Side-chain changes in a nanobody against a winged helix-turn-helix protein

A strand arginine, ringed by nanobody residues, marks this site on a winged helix-turn-helix domain-containing protein from Betaproteobacteria. All structures here are predicted, and each effect on binding is computed from them, not measured.

Target sequence: MTAQNQFDPSDTTKGRQRATLYTDLRKGTVSTIHAREVLGIMSPAARIMELRRQGHKIVTRAARVVDAAGVSHRSAIYELIVGAA

Starting nanobody: QVQLVESGGGLVQAGGSLRLSCAASRRIFSDGAMAWFRQAPGKEREFVAKISGIGGTTTYGDSVKGRFTISRDKGKNTVYLQMDSLKPEDTAVYYCAAEHYRSIDPRYVIFIYWGQGTQVTVSS

Predicted structure:
Amino acid sequence: MTAQNQFDPSDTTKGRQRATLYTDLRKGTVSTIHAREVLGIMSPAARIMELRRQGHKIVTRAARVVDAAGVSHRSAIYELIVGAA
Amino acid sequence: QVQLVESGGGLVQAGGSLRLSCAASRRIFSDGAMAWFRQAPGKEREFVAKISGIGGTTTYGDSVKGRFTISRDKGKNTVYLQMDSLKPEDTAVYYCAAEHYRSIDPRYVIFIYWGQGTQVTVSS
């Protein structure tokens, strides 16, 4: 959904969020903080559940994320397993 | 599998020093950050210090700045924590942690590999 996002009949808010999240999951591990703050996805867990139902293999882990100032946060992180049947 | 093994913990008097070490059982992501966290009884795990893989940039939690120093032997996947001017409130289990190399968000370092911890007890 990179070039056109208003008149695509399949481009619902949830559909757009799943596509954006899937794109980032293919690049690397995505945290709930990233999903909310950068991707604008308020319910990342729900989108992950939907992606799993579509057949994607996604591991969820509890993690600590630390910024450059040393502030740490608990976060779920999501990792797409590529190549799974 | 990555295993992290901490050592160097023990009992020390307030004002004393300890040096913690953490070694990976096999090579981990060579450009990845390594860190120390600690957990006192009844408290959440607290960030202590991290060191980047590239450039060796260090970051410290506010409660340990100026007293603790993190360093790294990059070629051996070993990280150290020099703890000076120890206080009773530094009493905790200290955990070594290592970064997952595929994090997409550059604002954060994500730690998912953990050691089993080493006890540090600082008596008054």
């Amino acid at each position: 959904m990179t070039a056109q996002n208003q008149f695509d009949p399949s481009d619902t808010t949830k559909g757009r969020q799943r596509a954006t999240l899937y794109t980032d999951l293919r690049k690397g591990t995505v945290s709930t903080i990233h999903a909310r703050e950068v991707l604008g996805i308020m319910s990342p867990a729900a989108r992950i559940m939907e992606l799993r139902r579509q057949g994607h293999k996604i591991v969820t882990r509890a993690a600590r994320v630390v910024d450059a100032a040393g502030v740490s946060h608990r976060s779920a992180i999501y990792e797409l397993i590529v190549g799974a049947a | 599998q990555v295993q992290l093994v901490e050592s160097g913990g023990g009992l020390v008097q307030a004002g004393g020093s300890l040096r913690l070490s953490c070694a990976a059982s096999r090579r981990i992501f060579s450009d990845g950050a390594m860190a120390w966290f600690r957990q006192a009884p009844g408290k959440e795990r607290e960030f202590v210090a991290k060191i980047s893989g590239i450039g060796g940039t260090t970051t410290y939690g506010d409660s340990v700045k100026g007293r603790f120093t993190i360093s790294r032997d990059k070629g051996k996947n070993t990280v150290y924590l020099q703890m000076d001017s120890l206080k009773p409130e530094d009493t905790a289990v200290y955990y070594c942690a290592a970064e997952h190399y595929r994090s997409i968000d550059p604002r954060y370092v994500i730690f998912i590999y953990w050691g089993q911890g080493t006890q540090v007890t600082v008596s008054s």

Numbering runs sequentially along each chain, without an antibody scheme, and all changes are in the nanobody. The arginine, target R64, lies against framework F37 and W114 and forms a salt bridge with framework E44. CDR3 pairs its backbone with target R64, V66 and T29, and reaches the helix carrying target H34 and E37.

Candidate 1. S to R at position 103 is predicted to weaken binding. This CDR3 serine only grazes target T29, yet with arginine the complex cannot be modelled reliably. So slight a contact does not explain the loss.

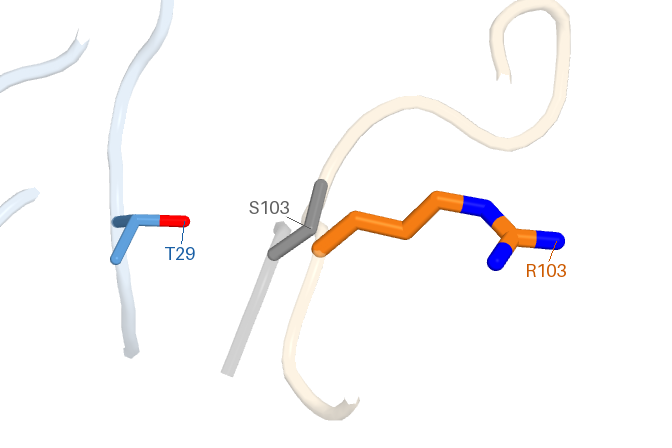
S to R at position 103 beside target T29, with the old side chain gray, the new one orange and the target blue. Dashes in these pictures mark polar contacts in a single prediction; only those that persist from model to model count as bonds in the text.

Candidate 2. T to R at position 59, in CDR2, weakens predicted binding. The threonine sits at the fringe of target A68, A69 and G70, and the variant has no dependable placement. A long, charged side chain may suit these small residues poorly.

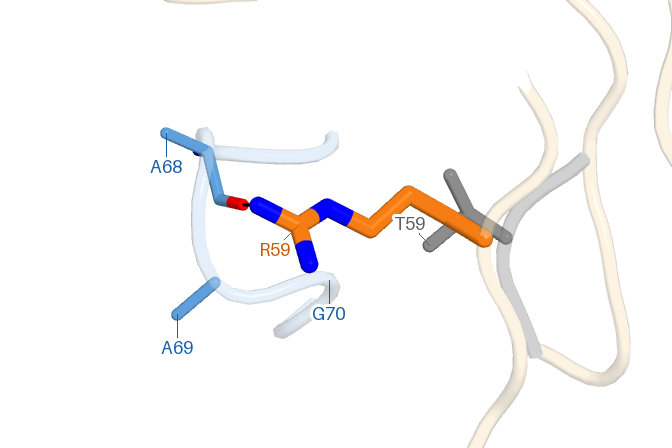
T to R at position 59, with target A68, A69 and G70.

Candidate 3. T to D at position 59 with F to Y at position 111 is predicted to weaken binding greatly. In CDR3, F111 shares a backbone hydrogen bond with target R64 and rests against target V66. A hydroxyl may be unwelcome there, but the new pose is uncertain and either change could be responsible.

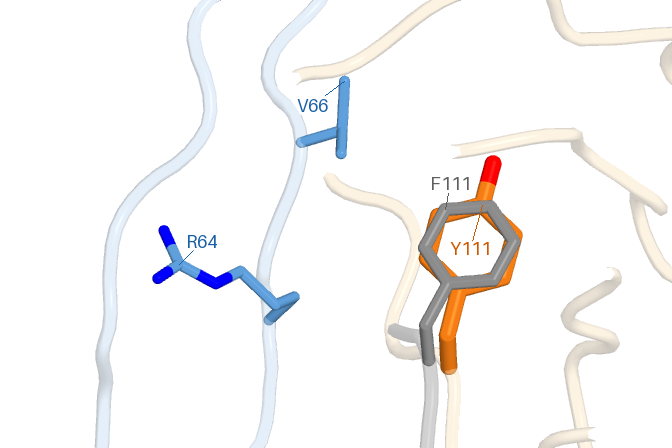
F to Y at position 111, with target R64 and V66.

Candidate 4. R to N at position 102 is predicted to strengthen binding, and this design replaces the start as the running best. The CDR3 asparagine keeps the backbone hydrogen bond to target T29 while giving up the salt bridge to target E79. That charge pair seems dispensable, though the contacts do not show where the gain arises.

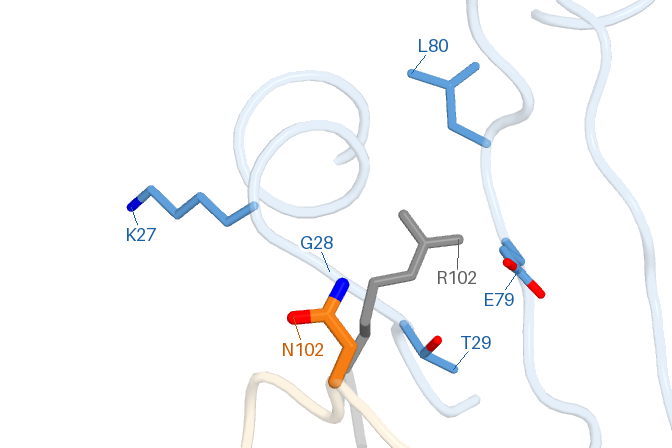
R to N at position 102, with target K27, T29 and E79.

Candidate 5. Together, I to L at position 110 and F to V at position 111 sharply weaken predicted binding. The original CDR3 pair covers target V65, V66 and I77, whereas the variant cannot be placed with confidence. Both replacements are hydrophobic, which suggests that shape also matters on these strands.

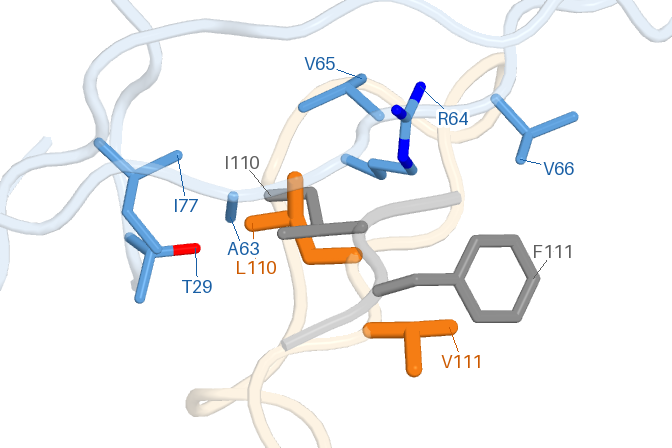
I to L at position 110 and F to V at position 111, with target R64, V65, V66 and I77.

Candidate 6. F to Y at position 111 plus I to V at position 112 is expected to weaken binding substantially. F111 lies on target V66, and I112 against target R61, A63 and I77. No trustworthy complex emerges, so the effects of the added hydroxyl and the lost methyl remain unresolved.

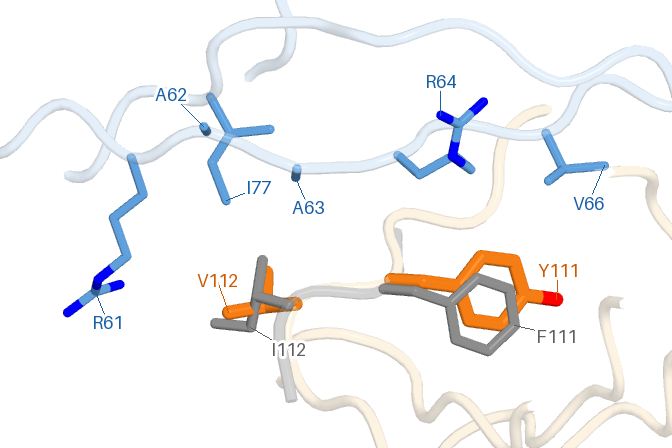
F to Y at position 111 and I to V at position 112, with target R61, A63, V66 and I77.

Candidate 7. With R to L at position 107, predicted binding is far weaker. A CDR3 salt bridge to target E37 gives way to nonpolar contact with target V38, and binder I104 loses its backbone bond to target T29. New contacts from binder D105 to target S31 and binder Y108 to target E37 apparently cannot compensate.

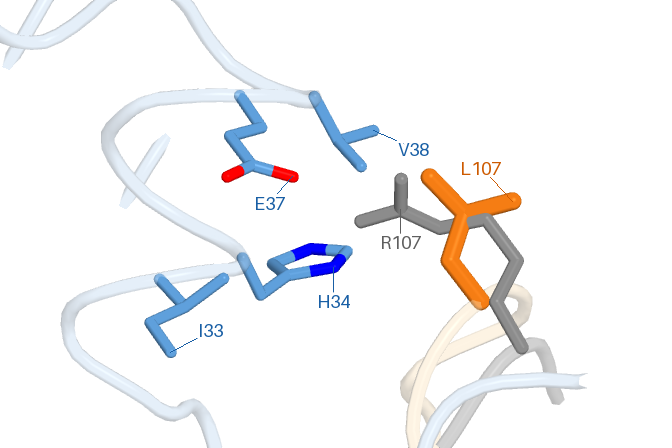
R to L at position 107, with target H34, E37 and V38.

Candidate 8. D to S at position 105 and Y to N at position 108 are jointly predicted to weaken binding severely. D105 hydrogen-bonds to target H34, while Y108 lies against target I33, V65 and D67 and hydrogen-bonds to E37. The smaller pair yields no reliable pose, perhaps because CDR3 loses its hold on the helix.

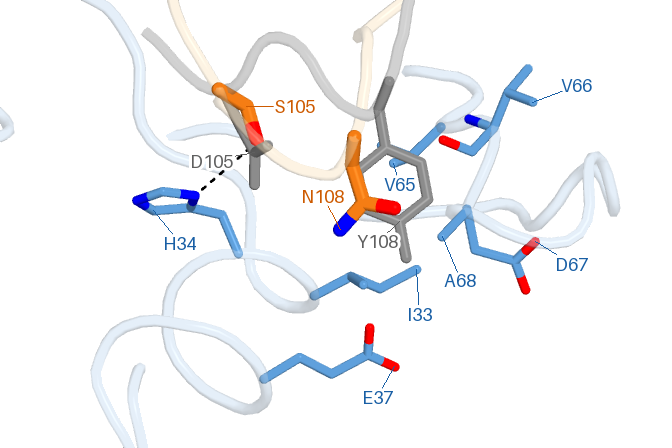
D to S at position 105 and Y to N at position 108, with target I33, H34, E37 and V65.

Candidate 9. F to N at position 111 greatly weakens predicted binding. Asparagine could in principle keep the backbone bond to target R64, but the modelled placement becomes doubtful. This lone change suggests that a small polar group cannot replace the ring over target V66.

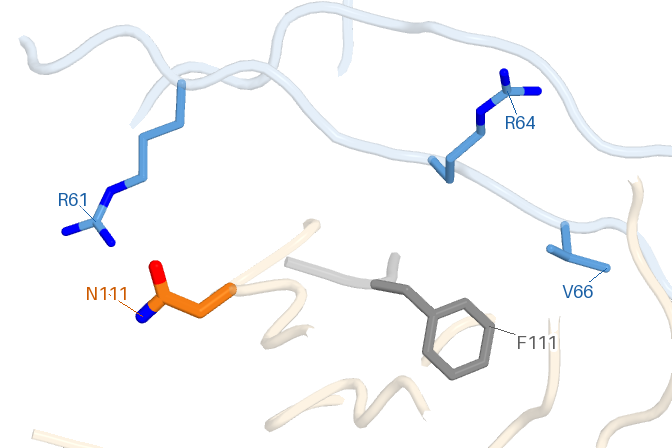
F to N at position 111, laid onto the earlier design's pose, with target R61, R64 and V66.

Candidate 10. Combining Y to A at position 101 with S to I at position 103 leaves predicted binding much weaker. Both original CDR3 residues merely brush target T29, yet the variant has no convincing pose. Direct contacts offer little explanation, though the loop's shape may be affected.

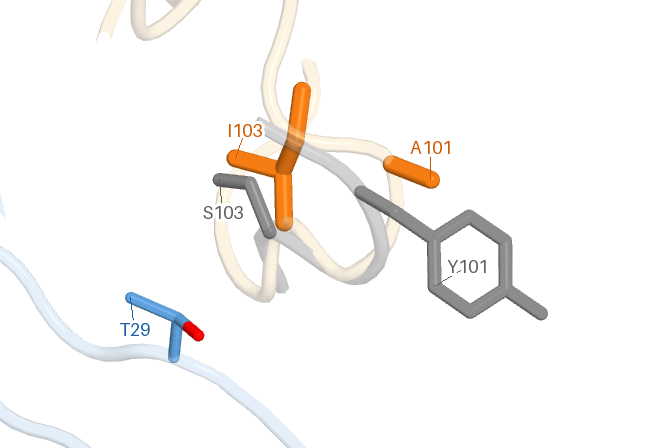
Y to A at position 101 and S to I at position 103, with target T29.

Candidate 11. S to P at position 103 with I to T at position 104 is predicted to weaken binding considerably. I104 nestles among target D24, K27, G28, V30 and H34. Threonine retains only K27 from that group, though it hydrogen-bonds to the target T29 backbone. The proline just skims K27, and binder N102 loses its backbone bond to T29. Lost nonpolar contact and a stiffer loop may both contribute.

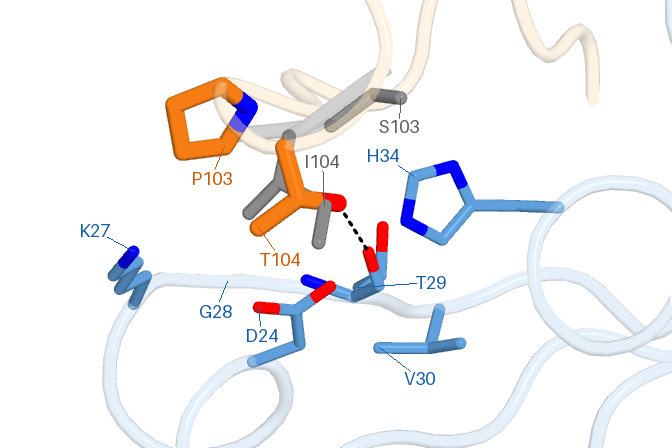
S to P at position 103 and I to T at position 104, with target K27, T29, V30 and H34.

Candidate 12. Y to H at position 101 strengthens predicted binding and joins N102 in the running best. Histidine, like tyrosine, makes only glancing contact with target T29, so the contacts leave this gain unexplained.

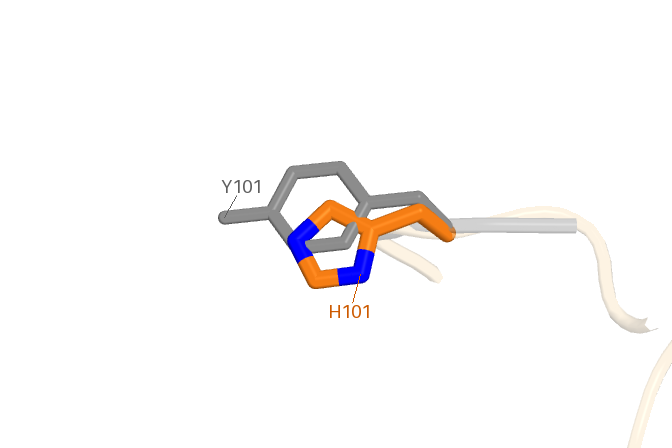
Y to H at position 101, with no target residue near enough to draw.

Candidate 13. I to Y at position 110 brings a large drop in predicted binding. Tyrosine keeps contact with target V65 and I77 and adds a hydrogen bond to target S31, while binder N102 gains one to target T29. The added contacts do not account for a loss, but the ring may be too bulky to sit comfortably.

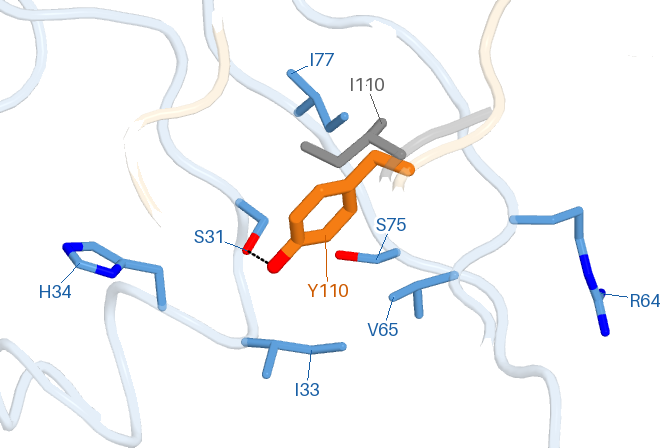
I to Y at position 110, with target S31, V65 and I77.

Candidate 14. I to V at position 110 and Y to L at position 113 are together predicted to strengthen binding, and both enter the running best. Valine still meets target V65 and I77, while position 113 gives up a faint contact with target R61. Target V66 gains contact with binder Y108 and loses it with CDR2 K50. The loop may settle better around valine, but neither change can be credited alone.

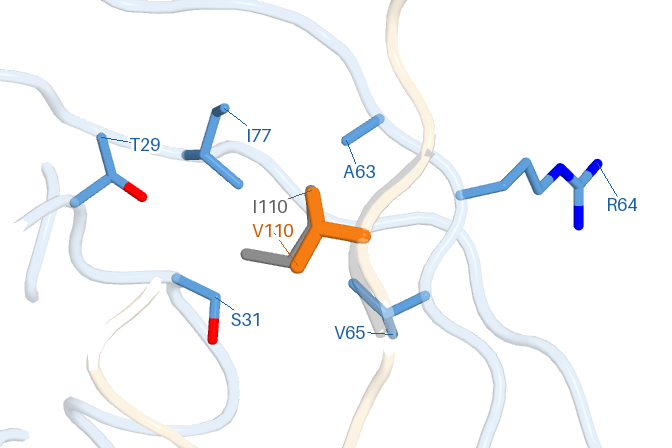
I to V at position 110, with target A63, V65 and I77.

Candidate 15. V to L at position 110 is expected to weaken binding greatly. Valine fits against target V65 and I77, whereas leucine leaves the complex uncertain. Valine and isoleucine both branch next to the backbone, unlike leucine and tyrosine, and that strand-favoring shape may be what this spot needs.

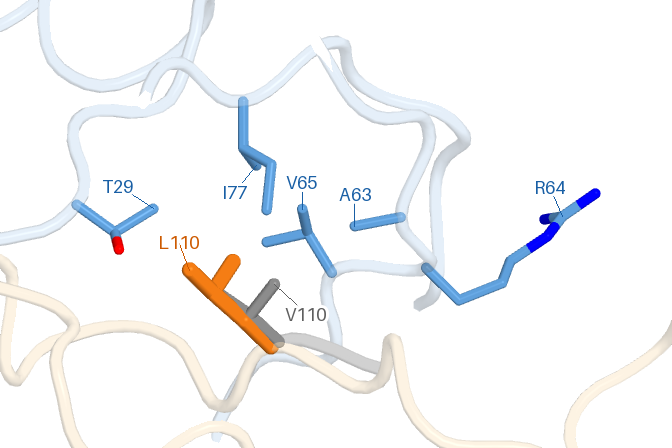
V to L at position 110, with target V65 and I77.

Candidate 16. After F to V at position 111, predicted binding falls steeply. Phenylalanine's contacts with target R64 and V66 give way to an unsettled pose. Since asparagine also fares badly, the ring's size and flat face probably matter beyond simple hydrophobicity.

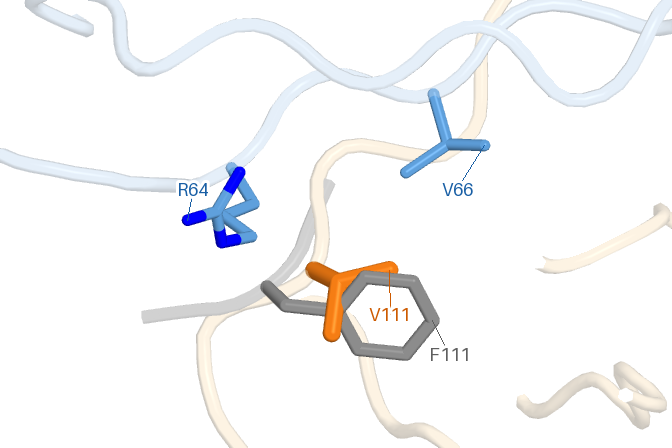
F to V at position 111, with target R64 and V66.

Candidate 17. D to E at position 105 is predicted to weaken binding sharply. Aspartate hydrogen-bonds to target H34, while glutamate bonds to that residue's backbone and to target S31. Binder H100 and V110 both lose contact with target I77, so the extra length may push CDR3 out of position.

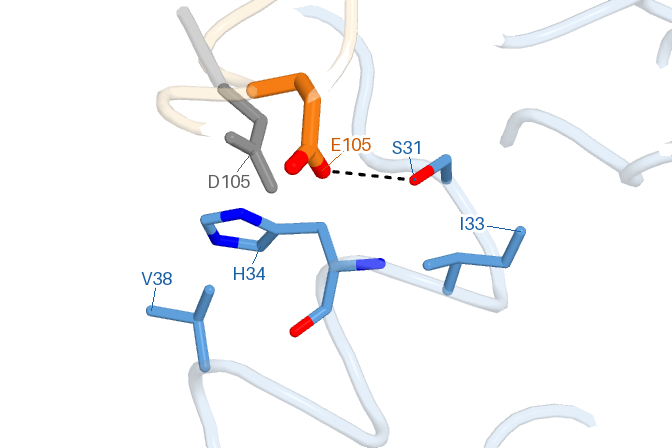
D to E at position 105, with target S31 and H34.

Candidate 18. N to Y at position 102 with Y to S at position 108 makes predicted binding far weaker. N102 pairs with the target T29 backbone, and Y108 spans target I33, V65, V66 and D67. The variant cannot be positioned reliably. Losing the ring at 108 is a plausible cause, as in candidate 8, but neither candidate isolates it.

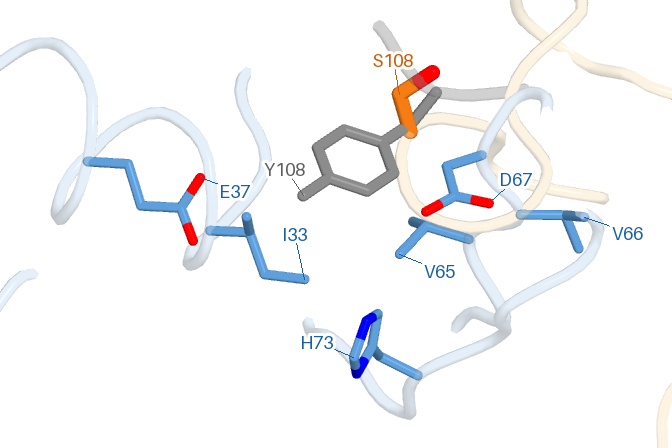
Y to S at position 108, laid onto the earlier design's pose, with target I33, V65, V66 and D67.

The best design overall is candidate 14, carrying H101, N102, V110 and L113. Its interface is modelled with confidence, and it is predicted to bind far more strongly than the start.

Final nanobody: QVQLVESGGGLVQAGGSLRLSCAASRRIFSDGAMAWFRQAPGKEREFVAKISGIGGTTTYGDSVKGRFTISRDKGKNTVYLQMDSLKPEDTAVYYCAAEHHNSIDPRYVVFILWGQGTQVTVSS

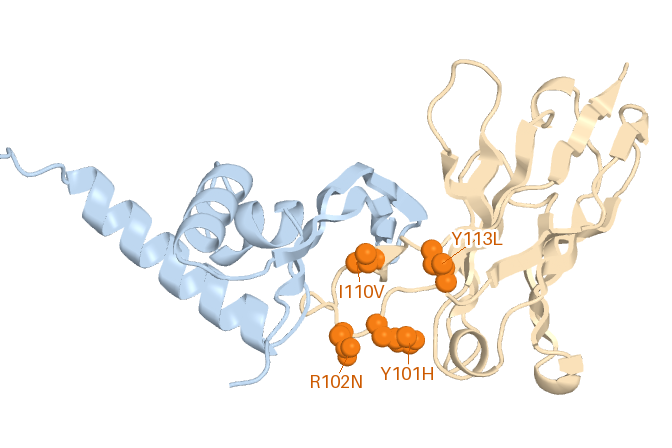
The final complex, with the target pale blue, the binder pale orange and side chains that differ from the start as orange spheres.

The predictions favor a binder whose backbone pairs with target R64 and V66 through positions 111 and 109, and with target T29 through 102 and 104. Framework F37, F47 and W114 cover the strand, and framework E44 pairs with target R64 and R74, although these binder positions go untested.

Along the strands, the favored binder side chains are phenylalanine at 111, compact valine or isoleucine at 110, and probably tyrosine at 108. Toward the helices, they are a short aspartate at 105 for target H34, a positive arginine at 107 for target E37, and probably a nonpolar isoleucine at 104. At the edge, histidine at 101 and asparagine at 102 are preferred to the larger originals. The predictions argue against shrinking 111, placing leucine or tyrosine at 110, lengthening 105, making 107 nonpolar, or introducing arginine at 59 or 103.